# Designing a minibinder for a Thauera serine aminopeptidase domain

Look first at a leucine near the start of the target chain, where side chains from a strand, a loop and a helix of our starting design all meet. It belongs to a serine aminopeptidase S33 domain-containing protein from Thauera sp. 27, and our design is a 63-residue minibinder.

Here is the target: MGGALALKLAEAHQDKIEKIILVCPAIYPECAYGPAFGEPFRHAIAVPYGFMDSSSLLFLRRFSGAVLLIVGEYDGLRSSDFGREPGRSAGHVLINERRAYSAIPCEVIRAIEEAVPHGGLEKVILPDCDHGISTWLGSDETRQRWLAEQVVDFLEA

And here is the starting design: RKVVLLSSSFVFTPSGKIIPASSDGYITLYIPTKKGDLEIIPYEIKESESIRESVEKLEELLQ

Predicted starting complex, target first:
């Protein structure tokens, strides 16, 4: 949700935004941005490849600033690897007998990588992390310090 | 001035520390001040609102 909001805000105010940090970001079908969070919203975002009509992707192609993309290793997984329909999130899956939540379609992550102009994107993968980044950070101060270093490096570049 | 947007469930402090947020629905504005440090403005996304409504509220913070 935060990623979708950040991209819409940046699209509306491009002249004020220098850099964007996207953490496990979602991009939604355009029809999803009007409904309040609830059943209409959940139905809108469940459409396979529905995000492809998003103006956020067009915005990213034109964005002159820098983008840091932070994704958990077990988020953005390919749905077909888990017997599920492409263009949707993999959802709740088992990886080496452990439960993980892959909430972002891999196609969304790929679309972001393809949209941002060459040299404008840096990607950071959080090891052993699914969509639950708060939990991942809260479990280990070493993870917090390591991620802070990545963010500082990006801001200073 | 030039703003940095962070879409996250955590807050990045000026000291370079990351603090996990209490909810998953945060966006943070980092606005450079005249002194050269960063003003940090967290915004919690409300589930009773749409993303469009949240954008409109955040636009007020950017003027």
């Amino acid at each position: 949700m935060g990623g979708a909001l950040a991209l819409k805000l940046a699209e509306a105010h491009q002249d004020k935004i220098e850099k964007i940090i996207l953490v496990c970001p979602a991009i939604y079908p355009e029809c999803a941005y009007g409904p309040a969070f609830g059943e209409p919203f959940r139905h809108a975002i469940a459409v396979p490849y529905g995000f492809m009509d998003s103006s956020s992707l067009l915005f990213l192609r034109r964005f002159s600033g820098a983008v840091l993309l932070i994704v958990g290793e077990y988020d953005g997984l390919r749905s077909s690897d888990f017997g599920r329909e492409p263009g949707r999130s993999a959802g709740h899956v088992l990886i080496n007998e452990r439960r993980a939540y892959s909430a972002i379609p891999c196609e969304v992550i790929r679309a972001i990588e393809e949209a941002v102009p060459h040299g404008g994107l840096e990607k950071v993968i959080l090891p052993d992390c699914d969509h639950g980044i708060s939990t991942w950070l809260g479990s280990d101060e070493t993870r917090q310090r390591w991620l802070a270093e990545q963010v500082v490096d990006f801001l200073e570049a | 001035r030039k703003v940095v947007l962070l879409s996250s469930s955590f807050v990045f402090t000026p000291s370079g520390k990351i603090i996990p947020a209490s909810s998953d629905g945060y966006i943070t504005l980092y606005i450079p001040t005249k002194k050269g440090d960063l003003e940090i403005i967290p915004y919690e996304i409300k589930e009773s609102e749409s993303i469009r409504e949240s954008v409109e509220k955040l636009e007020e913070l950017l003027q």

Every structure and every effect on binding comes from computation, and none has been tested in the lab. Each step makes replacements in the template, our best design so far, and is judged against it.

## The binder's helix and N-terminus

We begin with V55→L + L62→A, and the design is predicted to bind worse. Both sit in the binder's helix. L55 keeps valine's contacts with target L5 (our opening leucine), K8 and L9. Alanine, however, gives up L62's packing against target L9 and H13 and its hydrogen bond to K16. The shortened side chain is the likelier culprit, though the pair cannot prove it. The template stays.

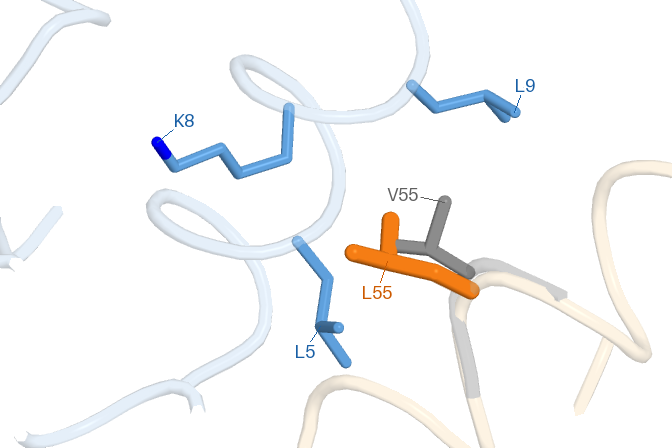
V55→L beside target L5, K8 and L9, with the old side chain gray, the new one orange and target residues blue. Dashes in these pictures mark polar contacts in a single prediction; some don't hold up in repeat predictions, and the text doesn't count them.

Next, K2→R leaves predicted binding about the same. In the binder's opening loop, lysine rests against target E18, while arginine only grazes K16 and E18. One positive side chain seems as good as the other, and we keep lysine.

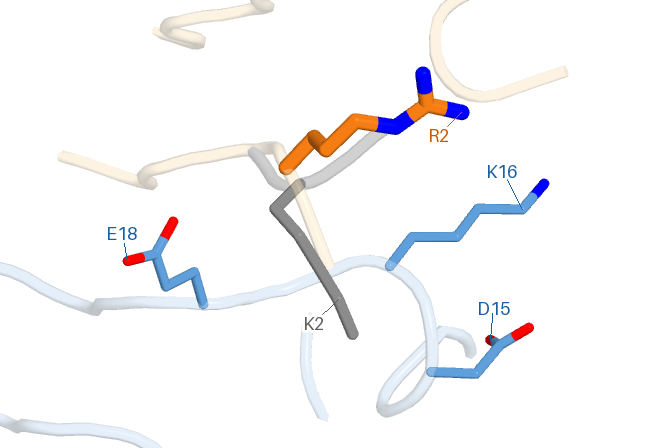
K2→R with target D15, K16 and E18.

With R52→L, the binder is predicted to bind better. Both residues pack against target Y33 from the helix and share a backbone hydrogen bond with it, so the contacts don't explain the gain. Perhaps a compact, nonpolar side chain suits that aromatic neighbor. This becomes the template.

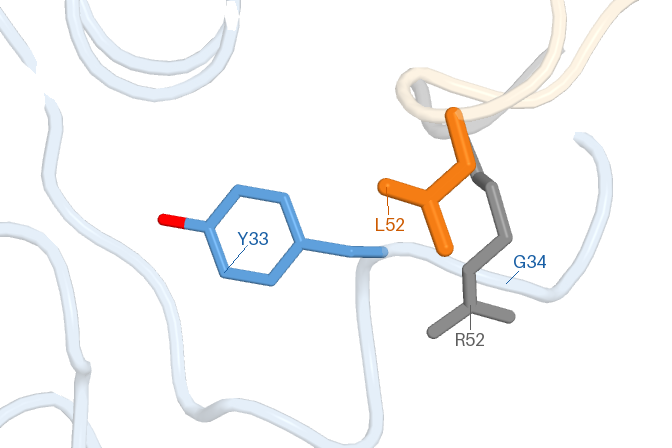
R52→L with target Y33 and G34.

## The strands and loops

The pair V4→T + S50→G is predicted to bind better, and we carry both forward. In the first strand, threonine keeps valine's branched shape and its contacts with target K19 and L155, and also reaches I21. Glycine, just before the helix, surrenders serine's hydrogen bond to target G34, yet neighboring binder I51 gains a backbone bond to Y33. A more flexible loop may help the helix settle, but we cannot divide the credit.

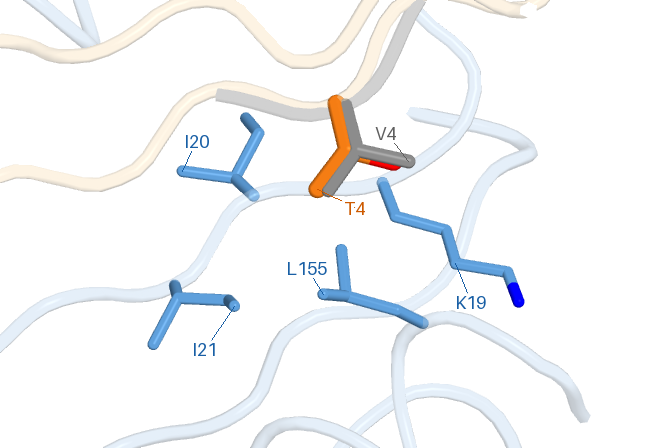
V4→T with target K19, I20, I21 and L155.

For I45→Y + S54→R, the prediction is worse binding. The loop isoleucine touches target M1, L5 and F37; tyrosine retains only L5, while hydrogen bonding to the backbone of G2. Arginine in the helix keeps serine's contact with L5 and adds F37, and binder Y43 loses L5. These larger residues may crowd a nonpolar patch, and we keep neither.

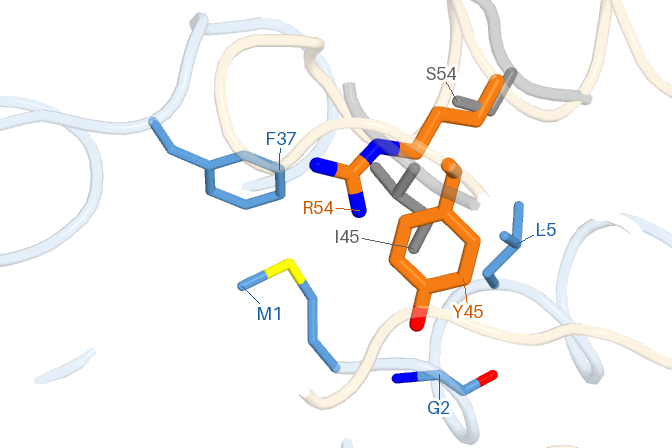
I45→Y + S54→R with target M1, G2, L5 and F37.

Now Y30→I, in the fourth strand, is predicted to bind better. Curiously, tyrosine packs against target L155, whereas isoleucine only brushes it. Contacts elsewhere come and go, with binder K17 reaching target V152 and binder F10 leaving L137. Isoleucine's preference for strands may help, but the contacts offer no clear explanation. We adopt it.

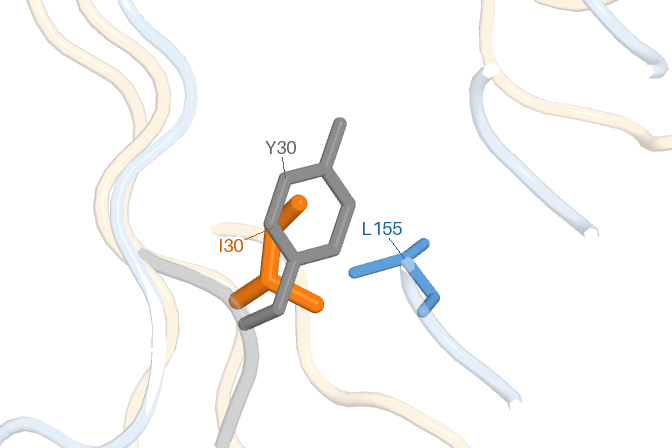
Y30→I with target L155.

A design carrying R1→V + L62→I is predicted to bind worse, so the template stands. Either residue at the binder's first position merely skims target K16. At the helix end, isoleucine touches target L9 and K16 but loses leucine's packing on H13 and its hydrogen bond to K16. Alanine lost those too, which suggests that leucine's shape matters, although both replacements had company.

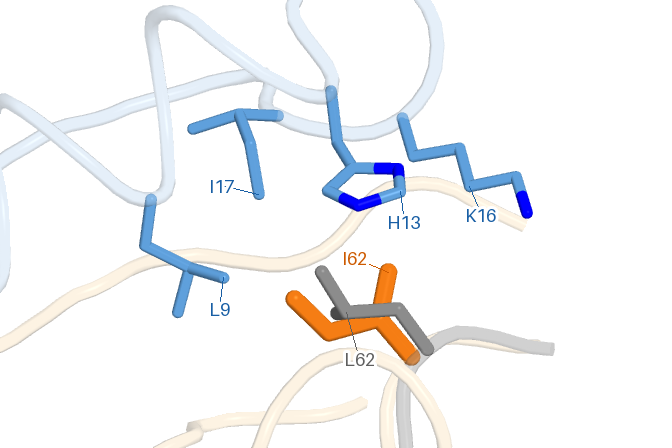
L62→I with target L9, H13, K16 and I17.

Back in the fourth strand, G25→Q + I27→V is predicted to bind better. Glycine hardly meets the target, while glutamine hydrogen bonds to the backbone of target G2. Valine keeps isoleucine's contacts with target L5 and A6 and adds G2. Elsewhere, binder S9 gains hydrogen bonds to target S134. The pair plausibly fits the start of the target's helix more closely, and both enter the template.

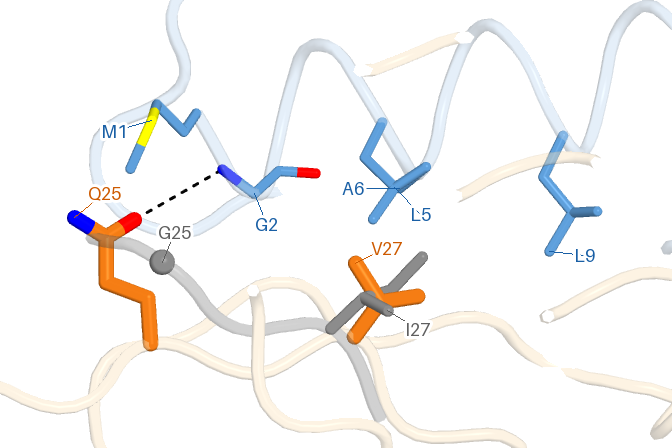
G25→Q + I27→V with target M1, G2, L5, A6 and L9.

## The paired strand and its surroundings

Predicted binding holds steady with L5→V + E49→L. The binder has its own L5, in the first strand, whose backbone pairs with target K19 and I21 while its side chain lies against A6, L9, A10 and I17. Valine preserves the pairing but packs only on A6 and I20. Loop position 49 scarcely touches target A36 and F37 with either residue. We leave the template alone.

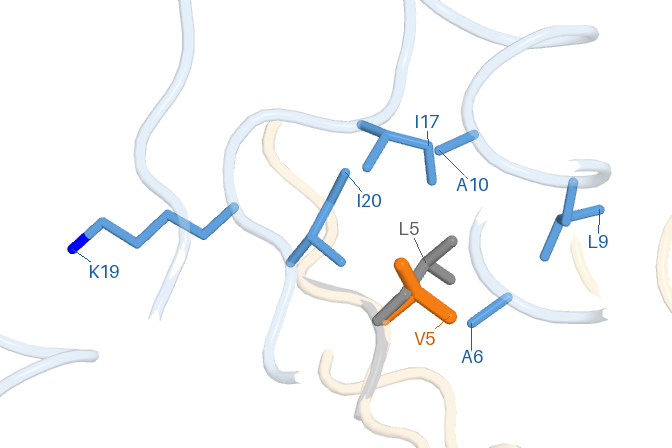
Binder L5→V with target A6, L9, A10, I17, K19 and I20.

The combination S7→K + I45→M is predicted to bind far worse and is dropped. Serine, in the same strand, sits against target G2 and hydrogen bonds to the backbone of I21. Lysine keeps the strand pairing but trades that bond for bonds to V23 and C24, and extends to G3. Methionine keeps target M1 and L5 and adds F37. Meanwhile, binder Q25 loses its bond to G2. I suspect the long, charged lysine fits poorly here, but methionine may share the blame.

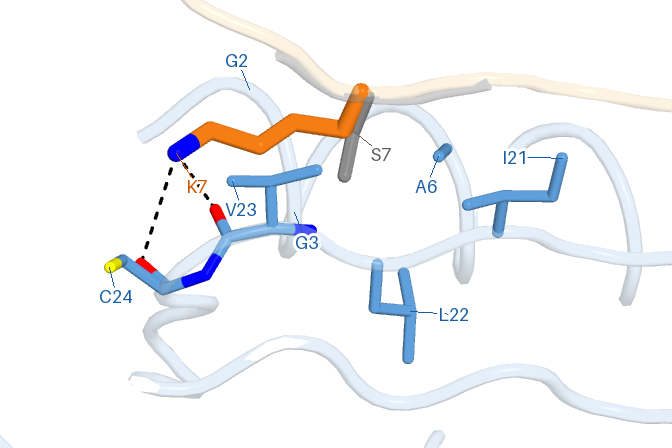
S7→K with target G2, G3, A6, I21, L22, V23 and C24.

With L5→K + I51→L, we see far worse predicted binding. Lysine makes no lasting contact, even through its backbone, and the whole binder shifts. Leucine in the helix keeps target L5, Y28 and Y33 and adds F37 and F41, but loses A4 and the backbone bond to Y33. A charge facing a nonpolar surface probably disrupts the strand pairing, though this step does not isolate it. We keep neither.

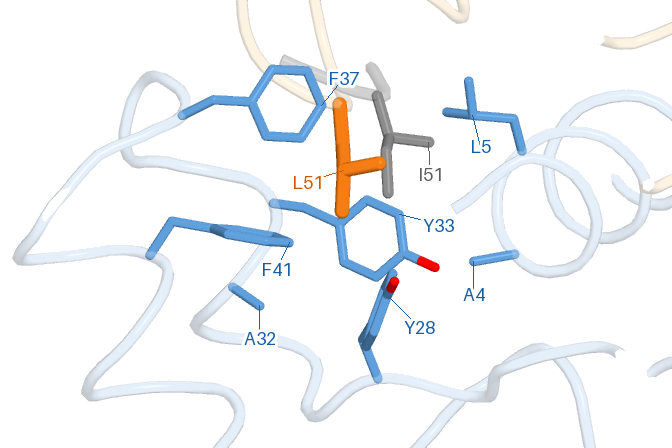
I51→L with target A4, L5, Y28, A32, Y33, F37 and F41.

Next comes L5→V + Q63→N, predicted to bind about as well as the template, which stays. Valine holds the strand pairing and target A6, L9 and I17, giving up A10. At the binder's tail, asparagine hydrogen bonds to target K16, which glutamine only grazes. An exposed bond like this may add little, since water competes for it.

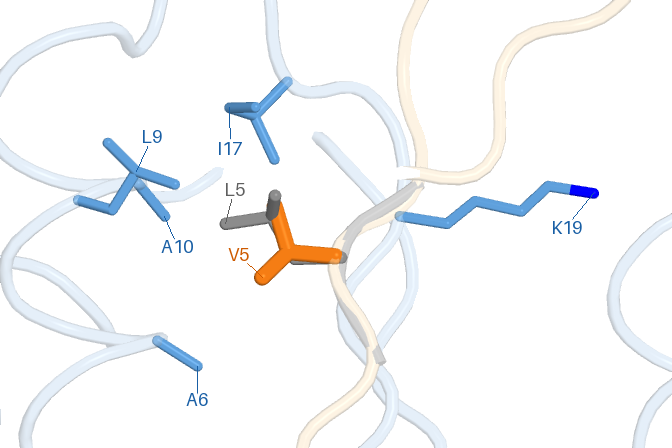
Binder L5→V with target A6, L9, A10, I17 and K19.

For E49→L + V55→L, the prediction is essentially unchanged, and so is the template. Position 49 remains peripheral, just brushing target A36, and L55 keeps valine's contacts with target L5, K8 and L9. That strengthens our suspicion that L62→A caused the loss in the first step.

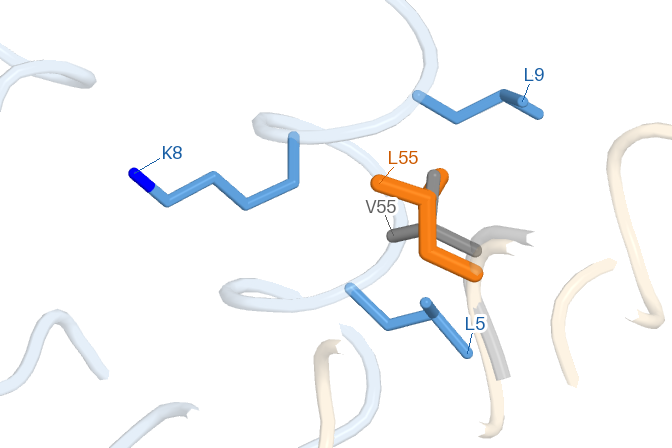
V55→L with target L5, K8 and L9.

The design with F12→V + P20→A is predicted to bind far worse. In the second strand, phenylalanine covers target V151, V152 and L155. Valine keeps only L155 of these and turns up against K19, with backbone bonds to E18 and K19. In the third strand, alanine loses proline's contacts with target L137 and Q144. Shrinking both side chains likely undermines the packing on this side of the site, so we keep the originals.

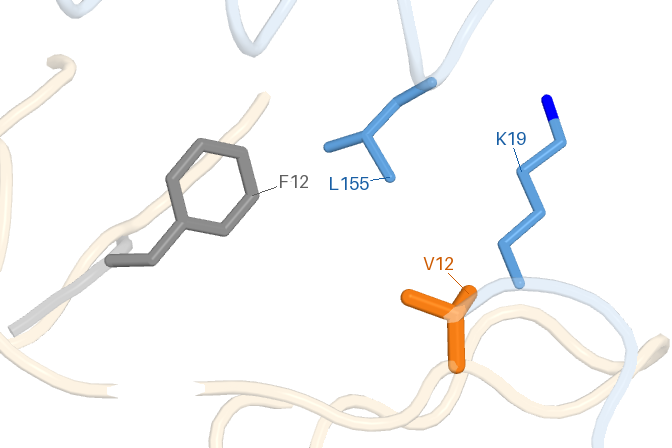
F12→V with target K19 and L155, the old binder overlaid on the new pose.

## Around the target's first helix

On its own, binder L5→V is predicted to bind about the same. The backbone still pairs with target K19 and I21, and the side chain loses only A10. A smaller nonpolar residue apparently suffices, but with nothing gained we retain leucine.

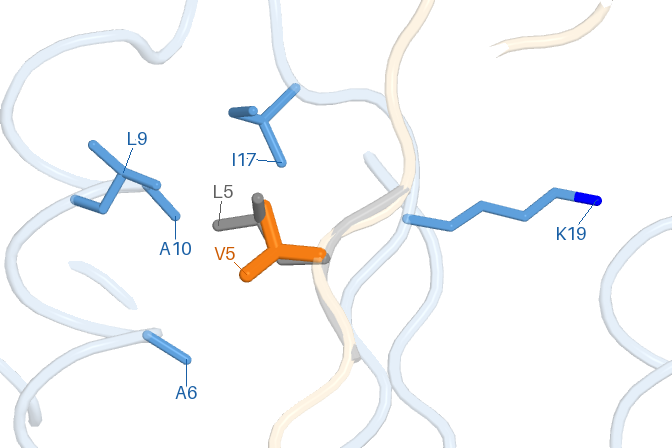
Binder L5→V alone, with target A6, L9, A10, I17 and K19.

S54→N makes no real difference to predicted binding. Both small polar residues touch target L5 from the helix. Binder Q25 and E47 lose hydrogen bonds to target G2 and F37, so those bonds may be individually dispensable. Serine stays.

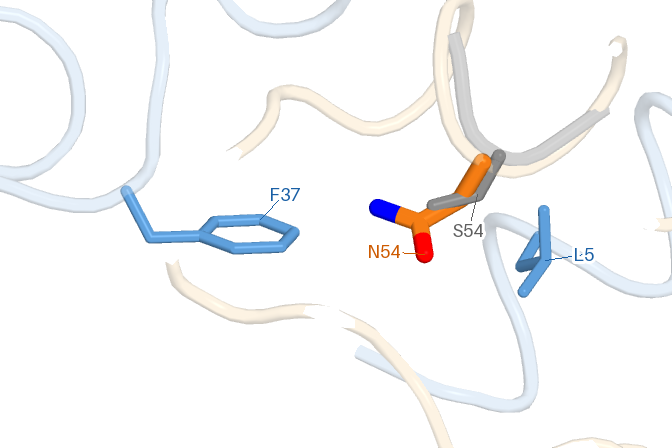
S54→N with target L5 and F37.

Reversing a charge with E47→K leaves predicted binding level, and we keep glutamate. Either loop residue packs on target F37 and bonds with it backbone to backbone, an arrangement that presumably depends little on charge.

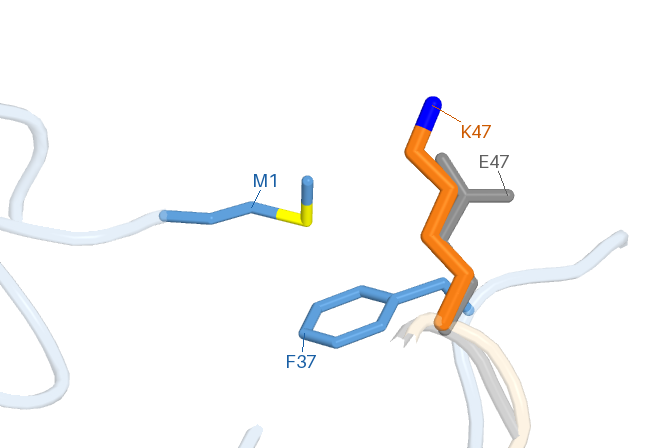
E47→K with target M1 and F37.

## What this target wants

Our best design carries V4→T, G25→Q, I27→V, Y30→I, S50→G and R52→L. It is predicted to bind far better than the start, with a confidently modeled interface.

Here is its sequence: RKVTLLSSSFVFTPSGKIIPASSDQYVTLIIPTKKGDLEIIPYEIKESEGILESVEKLEELLQ

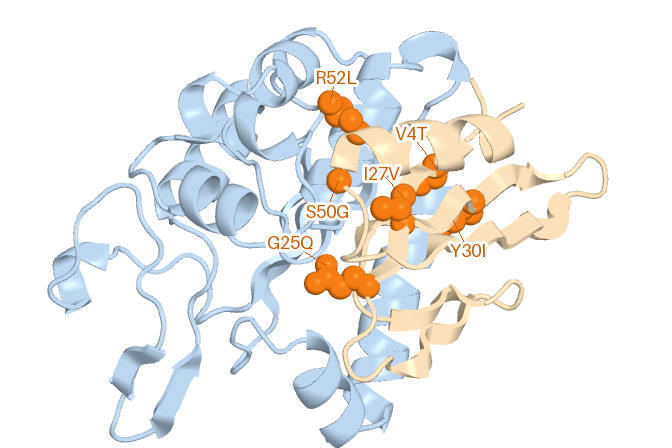
The final complex, with the target pale blue, the binder pale orange and side chains that differ from the start as orange spheres.

The predictions favor a binder strand, positions 3 to 7, paired with the target's backbone from K16 to V23, with leucine or valine at 5 and a small serine at 7. On one side, nonpolar binder F10, F12, I18 and P20 cover the target surface around L137, L147, V151 and L155. On the other, binder V27, I45, I51, V55 and L58 surround target L5, with leucine at 52 against Y33 and leucine at 62 against L9 and H13. Isoleucine is favored over tyrosine at 30, and T4 with G50 and Q25 with V27 are favored as pairs. Positions 2, 47 and 49 appear tolerant.

As for what to avoid, the evidence comes from paired replacements, so hold it loosely. The predictions disfavor lysine at binder 5 or 7, bulky residues at 45 and 54 together, shrinking F12 and P20, and exchanging L62 for alanine or isoleucine.